The target is Tubulin-specific chaperone A from Leotiomycetes.

Target sequence: MAPPTPLAIATSSVNRLIKEEASYHKELSSQEARLAKLQDSTQEDENAEYQLKQERTAIEETRAVFPPLRQRIEDALEKLKDQLEAGQANGASEAEITAATETIENAKLAVSKK

Starting nanobody, numbered sequentially along the chain: QVQLVESGGALVQPGGSLRLSCAASGFTGDILIMRWYRQAPGKEREWVAGIRRLLPTGSYEDSVKGRFTISRDDARNTVYLQMNSLKPEDTAVYYCAALVLDYDSDEDDQDYWGQGTQVTVSS

Backbone model:
């Protein structure tokens, strides 16, 4: 089995980070839905206040992930763009070029989100 | 298939220490979030501690701060909960839960739960 090319490695690295970001967005949406449900409760006991504090803390911690993650995506994206240029000059396969190009577009969309 | 296995629960005297482990297997990828919960008899399950892949430190429920430390060993896909200065109030079944990103799956990431390990702190 031939080792993966630098272009394929850079493409895969960006795709994994995009999946990671999507996972955190999904987690945040679930947390926000739970918070909203807790806020609609009319119960005013210690358990309800404790659950609200825990959910708000979890939301803050999930949100704190996005700045360092977006920086990793941007760094990996820059590396991928460099490898795409080198690959095009050195006869990279059509499949590799297509995958890299699609991955670049997906990364731009992912970084433009919240 | 992803599996989480807790271990380390035991009977211990007040003031003692235990280390819980949560080993994750059955995937190729990363554990994005690992959390410990506990449930005492007759109470709701409560969050105890959590650690996220990209953040440098764990977070803790107020009653365990300074006594419990969450840590991770990425080479073994294992997360630990070091519990020191144990109190009878810490008696519970401890569960780990993980948000796992599986690179080999086309499905969205999923939360997985272990079956729990019993910690009993008693004179």
């Amino acid at each position: 089995m031939a080792p993966p090319t630098p272009l394929a490695i850079a493409t895969s690295s960006v795709n994994r980070l995009i999946k990671e970001e999507a996972s955190y967005h999904k987690e945040l949406s679930s947390q926000e839905a739970r918070l909203a449900k807790l806020q609609d409760s009319t119960q005013e006991d210690e358990n309800a206040e404790y659950q609200l504090k825990q959910e708000r803390t979890a939301i803050e911690e999930t949100r704190a992930v996005f700045p360092p993650l977006r920086q990793r995506i941007e760094d990996a994206l820059e590396k991928l763009k460099d490898q795409l240029e080198a690959g095009q000059a050195n006869g990279a396969s059509e499949a590799e070029i297509t995958a890299a190009t699609e991955t670049i577009e997906n990364a731009k969309l992912a970084v433009s989100k919240k | 298939q992803v599996q989480l296995v807790e271990s380390g629960g035991a009977l211990v005297q007040p003031g003692g220490s235990l280390r819980l482990s949560c080993a994750a297997s059955g995937f190729t990828g990363d554990i994005l979030i690992m959390r410990w919960y506990r449930q005492a008899p007759g109470k709701e399950r409560e969050w105890v501690a959590g650690i996220r892949r990209l953040l440098p430190t764990g977070s803790y429920e107020d009653s365990v701060k300074g006594r419990f430390t969450i840590s991770r060993d990425d080479a073994r896909n294992t997360v630990y909960l070091q519990m020191n200065s144990l109190k009878p109030e810490d008696t519970a079944v401890y569960y780990c839960a993980a948000l796992v990103l599986d690179y080999d799956s086309d499905e969205d990431d999923q939360d997985y739960w272990g079956q729990g390990t019993q910690v009993t702190v008693s004179s």

All structures and outcomes here are computed rather than measured, with each effect based on how a structure prediction model rates the interface.

Round 1 makes two CDR3 mutations, D102S/D108E, and predicted affinity is about the same, so the starting nanobody remains the working design. Position 102 hydrogen bonds to target K19 through its backbone, which serine does too. At 108, the longer glutamate keeps the negative charge and the salt bridge to target K26.

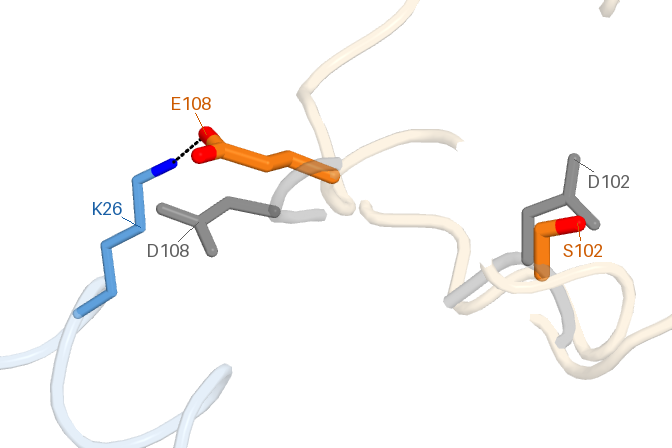
D102S/D108E near target K26, with old side chains in gray, new ones in orange and target residues in blue. Here and below, any dashes link polar atoms that lie close in one sampled model; a bond that most other predictions lack is treated as absent in the text.

Round 2 tries L101Q in CDR3, for a large predicted gain, and this becomes the working design. Leucine rested against target K19 and E20, whereas glutamine lies along target R16 and hydrogen bonds to its backbone. Target K19 also changes partners, losing binder D102 but gaining a backbone hydrogen bond from E107 and a salt bridge from D109. A polar side chain probably suits this charged stretch of helix better.

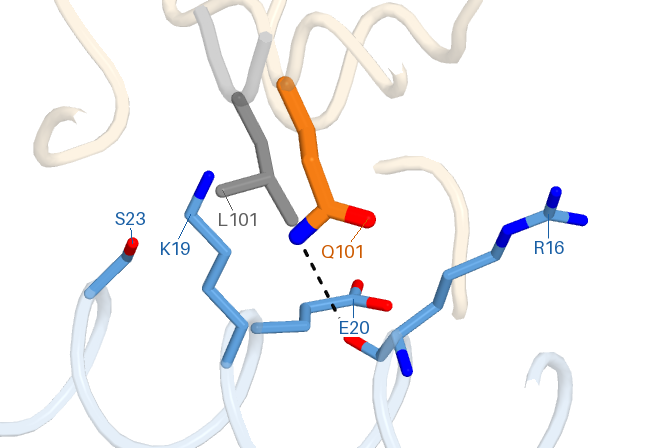
L101Q beside target R16, K19, E20 and S23.

In round 3, the CDR2 mutation R53S underperforms badly in silico and is dropped. Arginine formed a salt bridge with target E20, despite sitting near the like-charged target R72. With serine, the model cannot place the nanobody reliably, which suggests that the bridge is worth more than the repulsion costs.

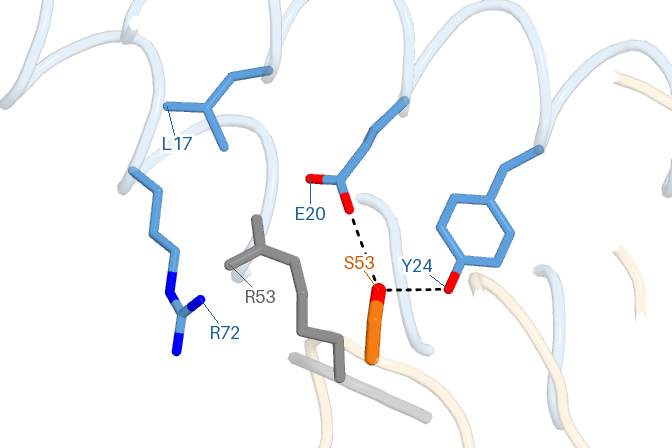
R53S with target L17, E20, Y24 and R72.

Round 4 pairs mutations in CDR2 and CDR3, L54Q/Y103F. Predicted affinity is lower, and neither is kept. Glutamine retains leucine's contacts with target V65, L69 and R72 and adds hydrogen bonds to E20 and R72, while phenylalanine still leans on target R16. However, binder E107 and D109 let go of target K19. Either mutation could be responsible.

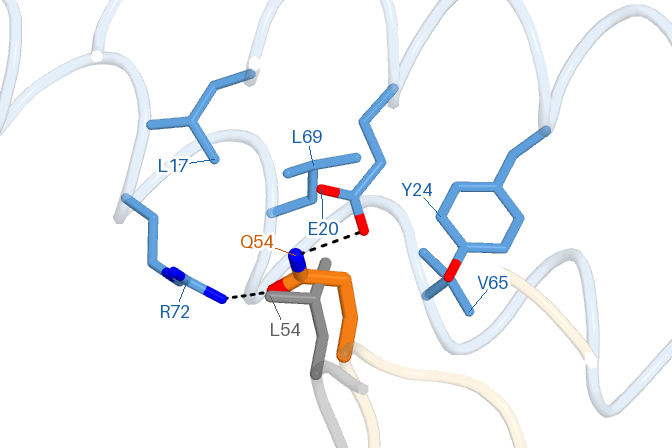
L54Q among target L17, E20, Y24, V65, L69 and R72.

With L32D/S105G in round 5, the modelled interface deteriorates sharply, and the pair is discarded. In CDR1, L32 lay against target E20 and made a backbone hydrogen bond to Y24; in CDR3, the S105 backbone bonded to target K19. The variant has no dependable pose. Aspartate may repel E20, or glycine may loosen its loop.

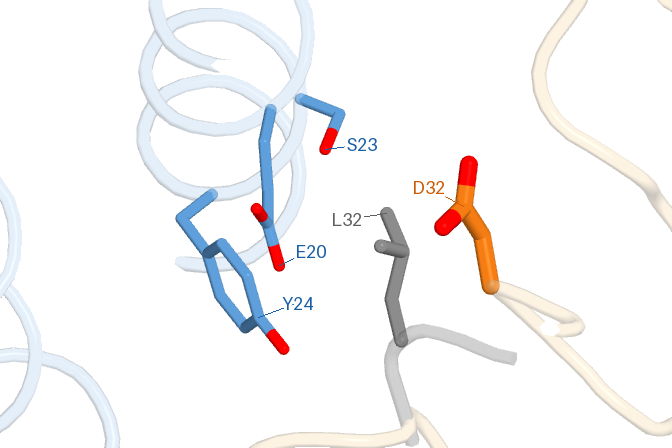
L32D next to target E20, S23 and Y24.

Round 6 puts two aromatics into CDR3, Q101W/D109Y, at a large predicted loss, so the working design stands. Q101 bonded to the backbone of target R16, and D109 held target K19 by a salt bridge and S23 by a hydrogen bond. The model no longer settles on a binding arrangement, plausibly because of the added bulk, the missing charge or both.

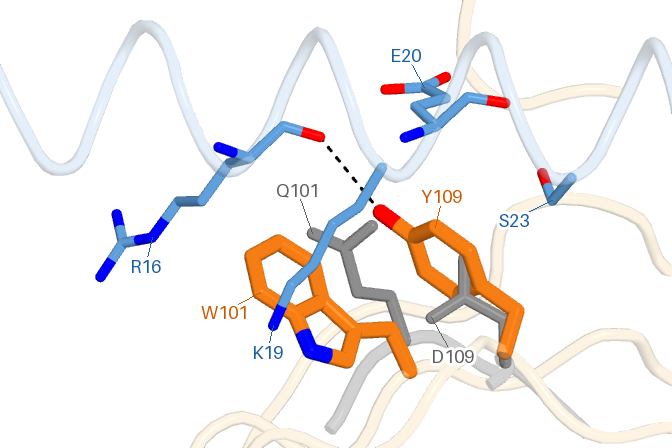
Q101W/D109Y with target R16, K19, E20 and S23.

Round 7 tests Q101F alone, which underperforms by a wide margin in silico and is rejected. The nanobody's placement is again uncertain, so a ring at 101 is enough to upset the prediction. Phenylalanine cannot reproduce glutamine's hydrogen bond to target R16 and may be too bulky here.

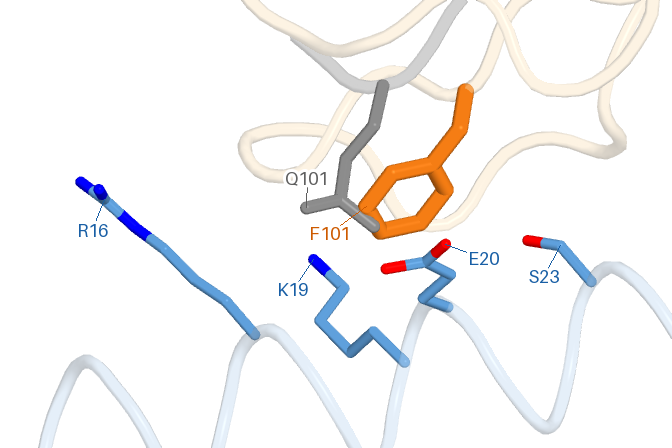
Q101F facing target R16, K19, E20 and S23.

Round 8 brings Y103Q, also in CDR3. Predicted affinity is much lower, and tyrosine stays. Its ring lay against target R16, which glutamine only grazes, and binder D111 now sits near the like-charged target E27. A flat aromatic face probably gives the arginine a better surface than a flexible amide does.

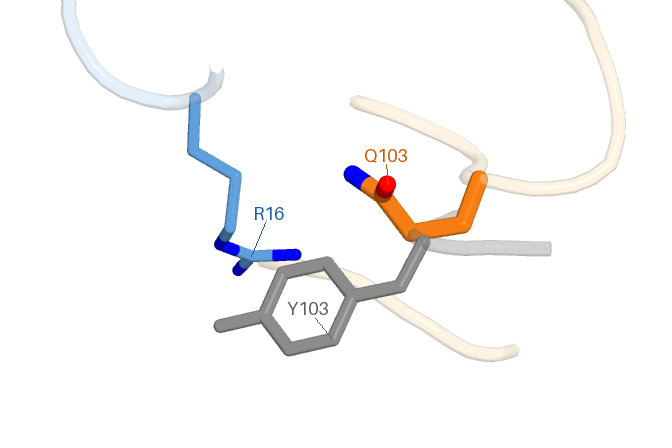
Y103Q alongside target R16.

Q101V/D109N, in round 9, gives a predicted loss and is set aside. Valine touches target K19 instead of bonding to the R16 backbone. Asparagine makes no lasting contact where aspartate engaged target K19 and S23, and binder E107 loses its bond to K19 too. New packing on target Y24, E27 and Y50 apparently cannot replace these polar links.

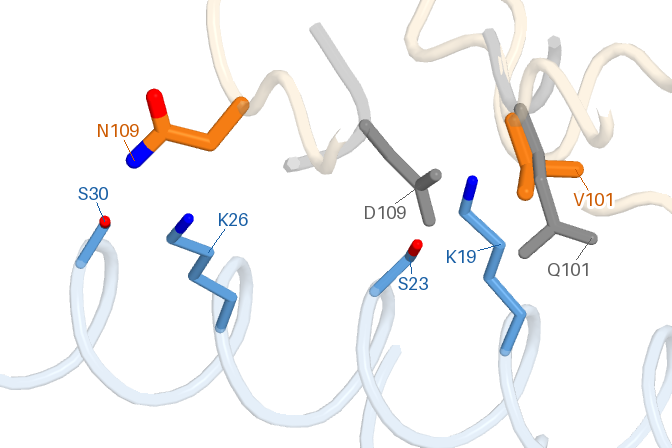
Q101V/D109N near target K19, S23, K26 and S30, with the old binder laid onto the new pose.

Round 10 makes L54T in CDR2, and the modelled interface deteriorates greatly, so leucine is retained. Threonine hydrogen bonds to target E20 and touches V65 and P68, but no longer reaches L69 or R72. Binder E107 and D109 also release target K19. The shorter, more polar side chain seems a poor match for this largely hydrophobic patch.

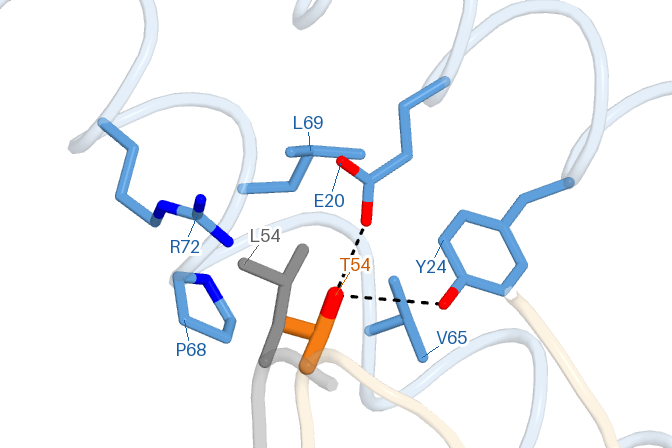
L54T among target E20, Y24, V65, P68, L69 and R72.

In round 11, R35T in CDR1 lowers predicted affinity and is not carried forward. Arginine reached target E27 to form a salt bridge, while the short, neutral threonine has no consistent partner. Binder L32, I33 and E46 pick up some packing, but the lost charge pair likely matters more.

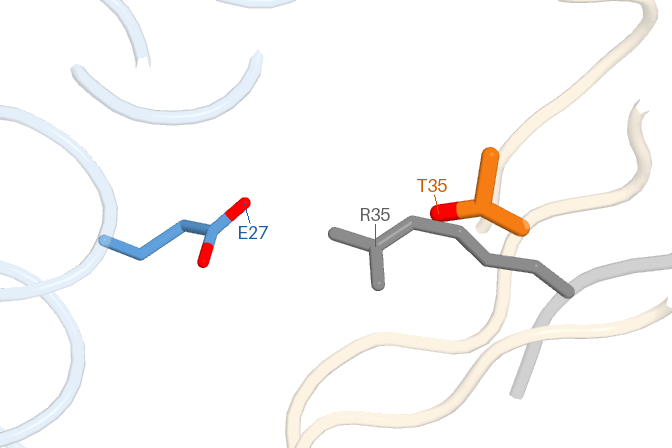
R35T opposite target E27.

Round 12 tries D108Q in CDR3. The result is a large predicted loss, leaving the working design unchanged. Glutamine gives up the salt bridge to target K26 and settles against target K19, which loses its links to binder E107 and D109. Since glutamate was tolerated in round 1, a negative charge here may help keep the loop in register.

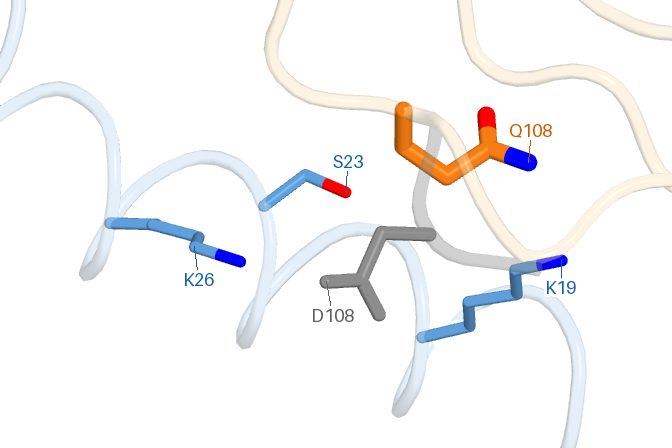
D108Q with target K19, S23 and K26.

Round 13's mutation, L54H, strongly underperforms in silico and is dropped. Histidine keeps leucine's partners, adds packing on target E20 and Y24, and hydrogen bonds to E20 and R72, so the local contacts do not explain the loss. One clue lies farther away: as in both other variants with a polar residue at 54, binder E107 and D109 detach from target K19.

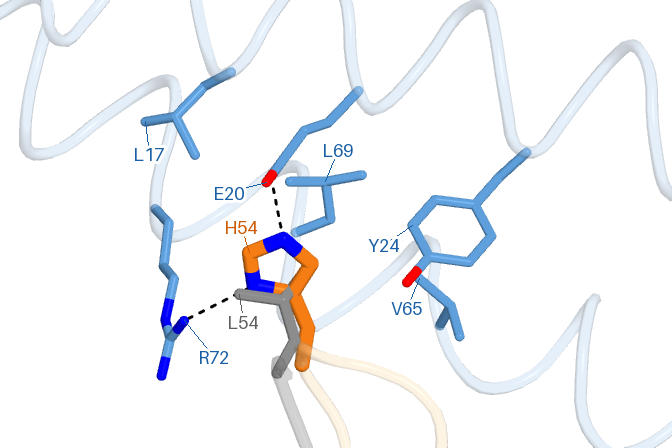
L54H surrounded by target L17, E20, Y24, V65, L69 and R72.

Round 14 makes R52F in CDR2, and the modelled interface improves, giving a new working design. Arginine touched target E61 and V65 and formed a salt bridge with that glutamate. Phenylalanine packs against both, as well as target Y24 and T62. This broader fit seems to outweigh losing the bridge, along with binder D108's bridge to target K26 and binder L32's backbone bond to target Y24.

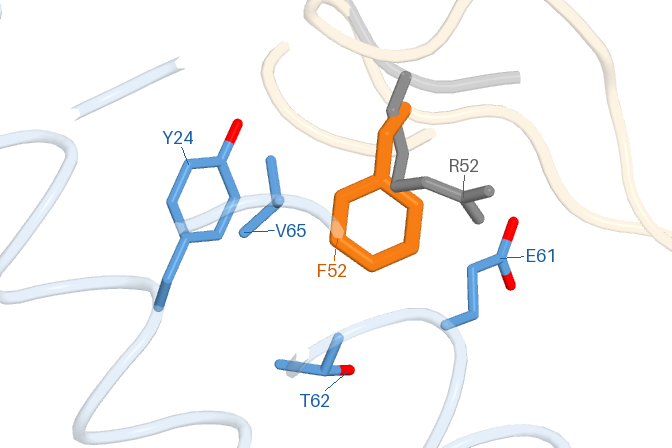
R52F against target Y24, E61, T62 and V65.

Round 15 combines L32G/F52H, and predicted affinity is far lower, so both are discarded. Glycine hardly reaches target E20 and Y24, which leucine covered. Histidine hydrogen bonds to those two residues but stops packing on target E61 and T62, and binder L54 slips off target V65. Reduced hydrophobic contact is a likely cause, though the two mutations cannot be separated.

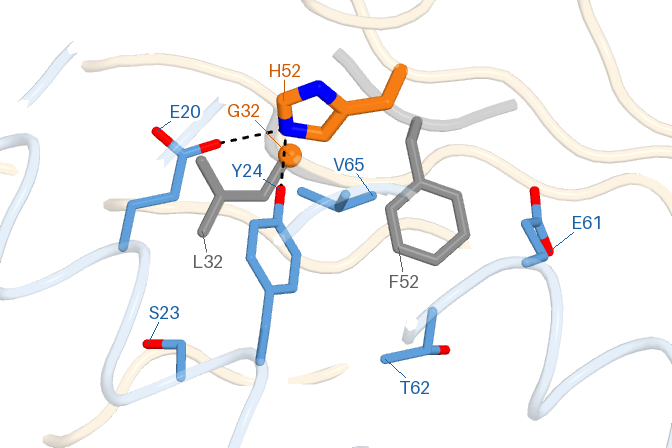
L32G/F52H with target E20, S23, Y24, E61, T62 and V65.

In round 16, D102Y/Y103F in CDR3 produces a large predicted loss and is rejected. Locally, little looks amiss: Y102 makes a backbone hydrogen bond to target K19, which aspartate only brushed, and F103 stays on target R16. But binder Q101 loses its bond to R16 and D109 its hold on K19, suggesting that the pair disturbs its neighbors.

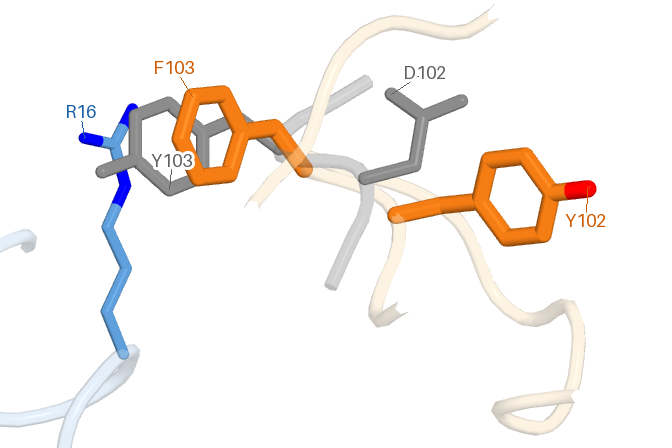
D102Y/Y103F near target R16.

Round 17 tests M34A/S59Y, which outperforms the working design in silico and replaces it. Neither methionine nor alanine at CDR1 position 34 makes steady contact with the target. In CDR2, tyrosine rests on target E61, as serine did. Elsewhere, binder W47 meets target T57, binder E61 meets target Q54, and binder D108 regains its bridge to target K26. The larger ring may fill out the interface, but an indirect effect of A34 is also possible.

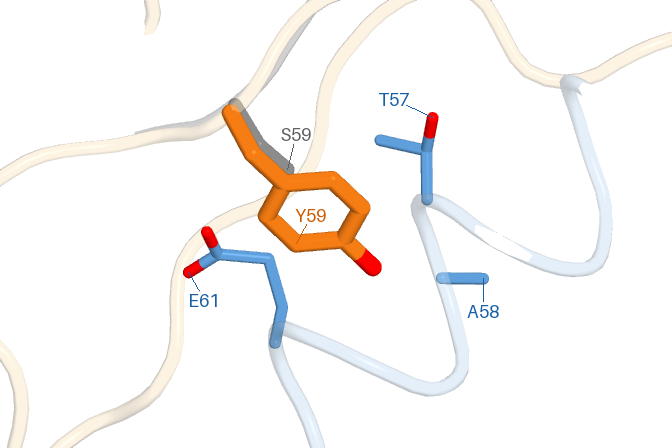
S59Y beside target T57, A58 and E61.

Round 18 tries Y59F/D109G, for a predicted loss, and the pair is not kept. Phenylalanine still lies on target E61. Glycine makes backbone hydrogen bonds to target S23 and K26 but forfeits the salt bridge to K19, and packing is lost at target R16, Q54 and T57. The missing charge is a plausible cause, although the tyrosine hydroxyl may also count.

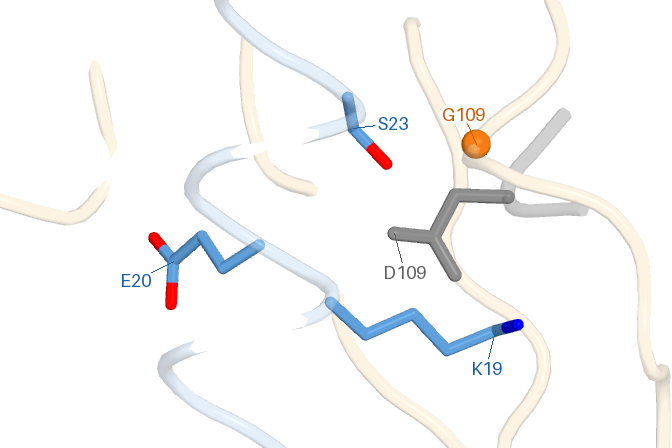
D109G with target K19, E20 and S23.

The best design overall comes from round 17 and carries M34A/R52F/S59Y/L101Q. Its interface is confidently modelled, and its predicted affinity is much higher than that of the starting nanobody.

Final sequence: QVQLVESGGALVQPGGSLRLSCAASGFTGDILIARWYRQAPGKEREWVAGIFRLLPTGYYEDSVKGRFTISRDDARNTVYLQMNSLKPEDTAVYYCAALVQDYDSDEDDQDYWGQGTQVTVSS

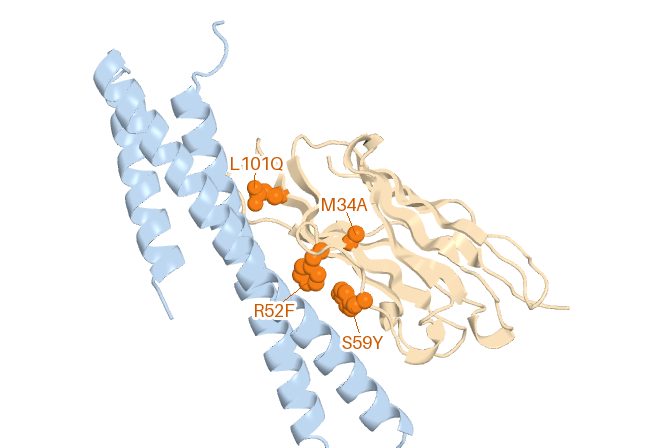
The final complex, with the target in pale blue, the binder in pale orange and side chains that differ from the start as orange spheres.

Against this target, the predictions favor a binder that pairs with charges in one region and packs closely in another. Along the charged helix from target R16 to E27, CDR3 does best with glutamine at 101, tyrosine at 103, an acidic residue at 108 and aspartate at 109. Binder arginines at 35 and 53 complement target E27 and E20. Around target Y24, E61, V65 and L69, the preferred binder residues are hydrophobic or aromatic: phenylalanine at 52, leucine at 32 and 54, and tyrosine at 59. The evidence for 32, 59 and 109 comes only from paired mutations.

The predictions argue against bulky rings at binder position 101, polar residues at 54, and removing the charge at 35, 53, 108 or 109. They also favor keeping CDR3's grip on target K19, since several variants that add a hydrogen bond elsewhere lose that grip and fare worse.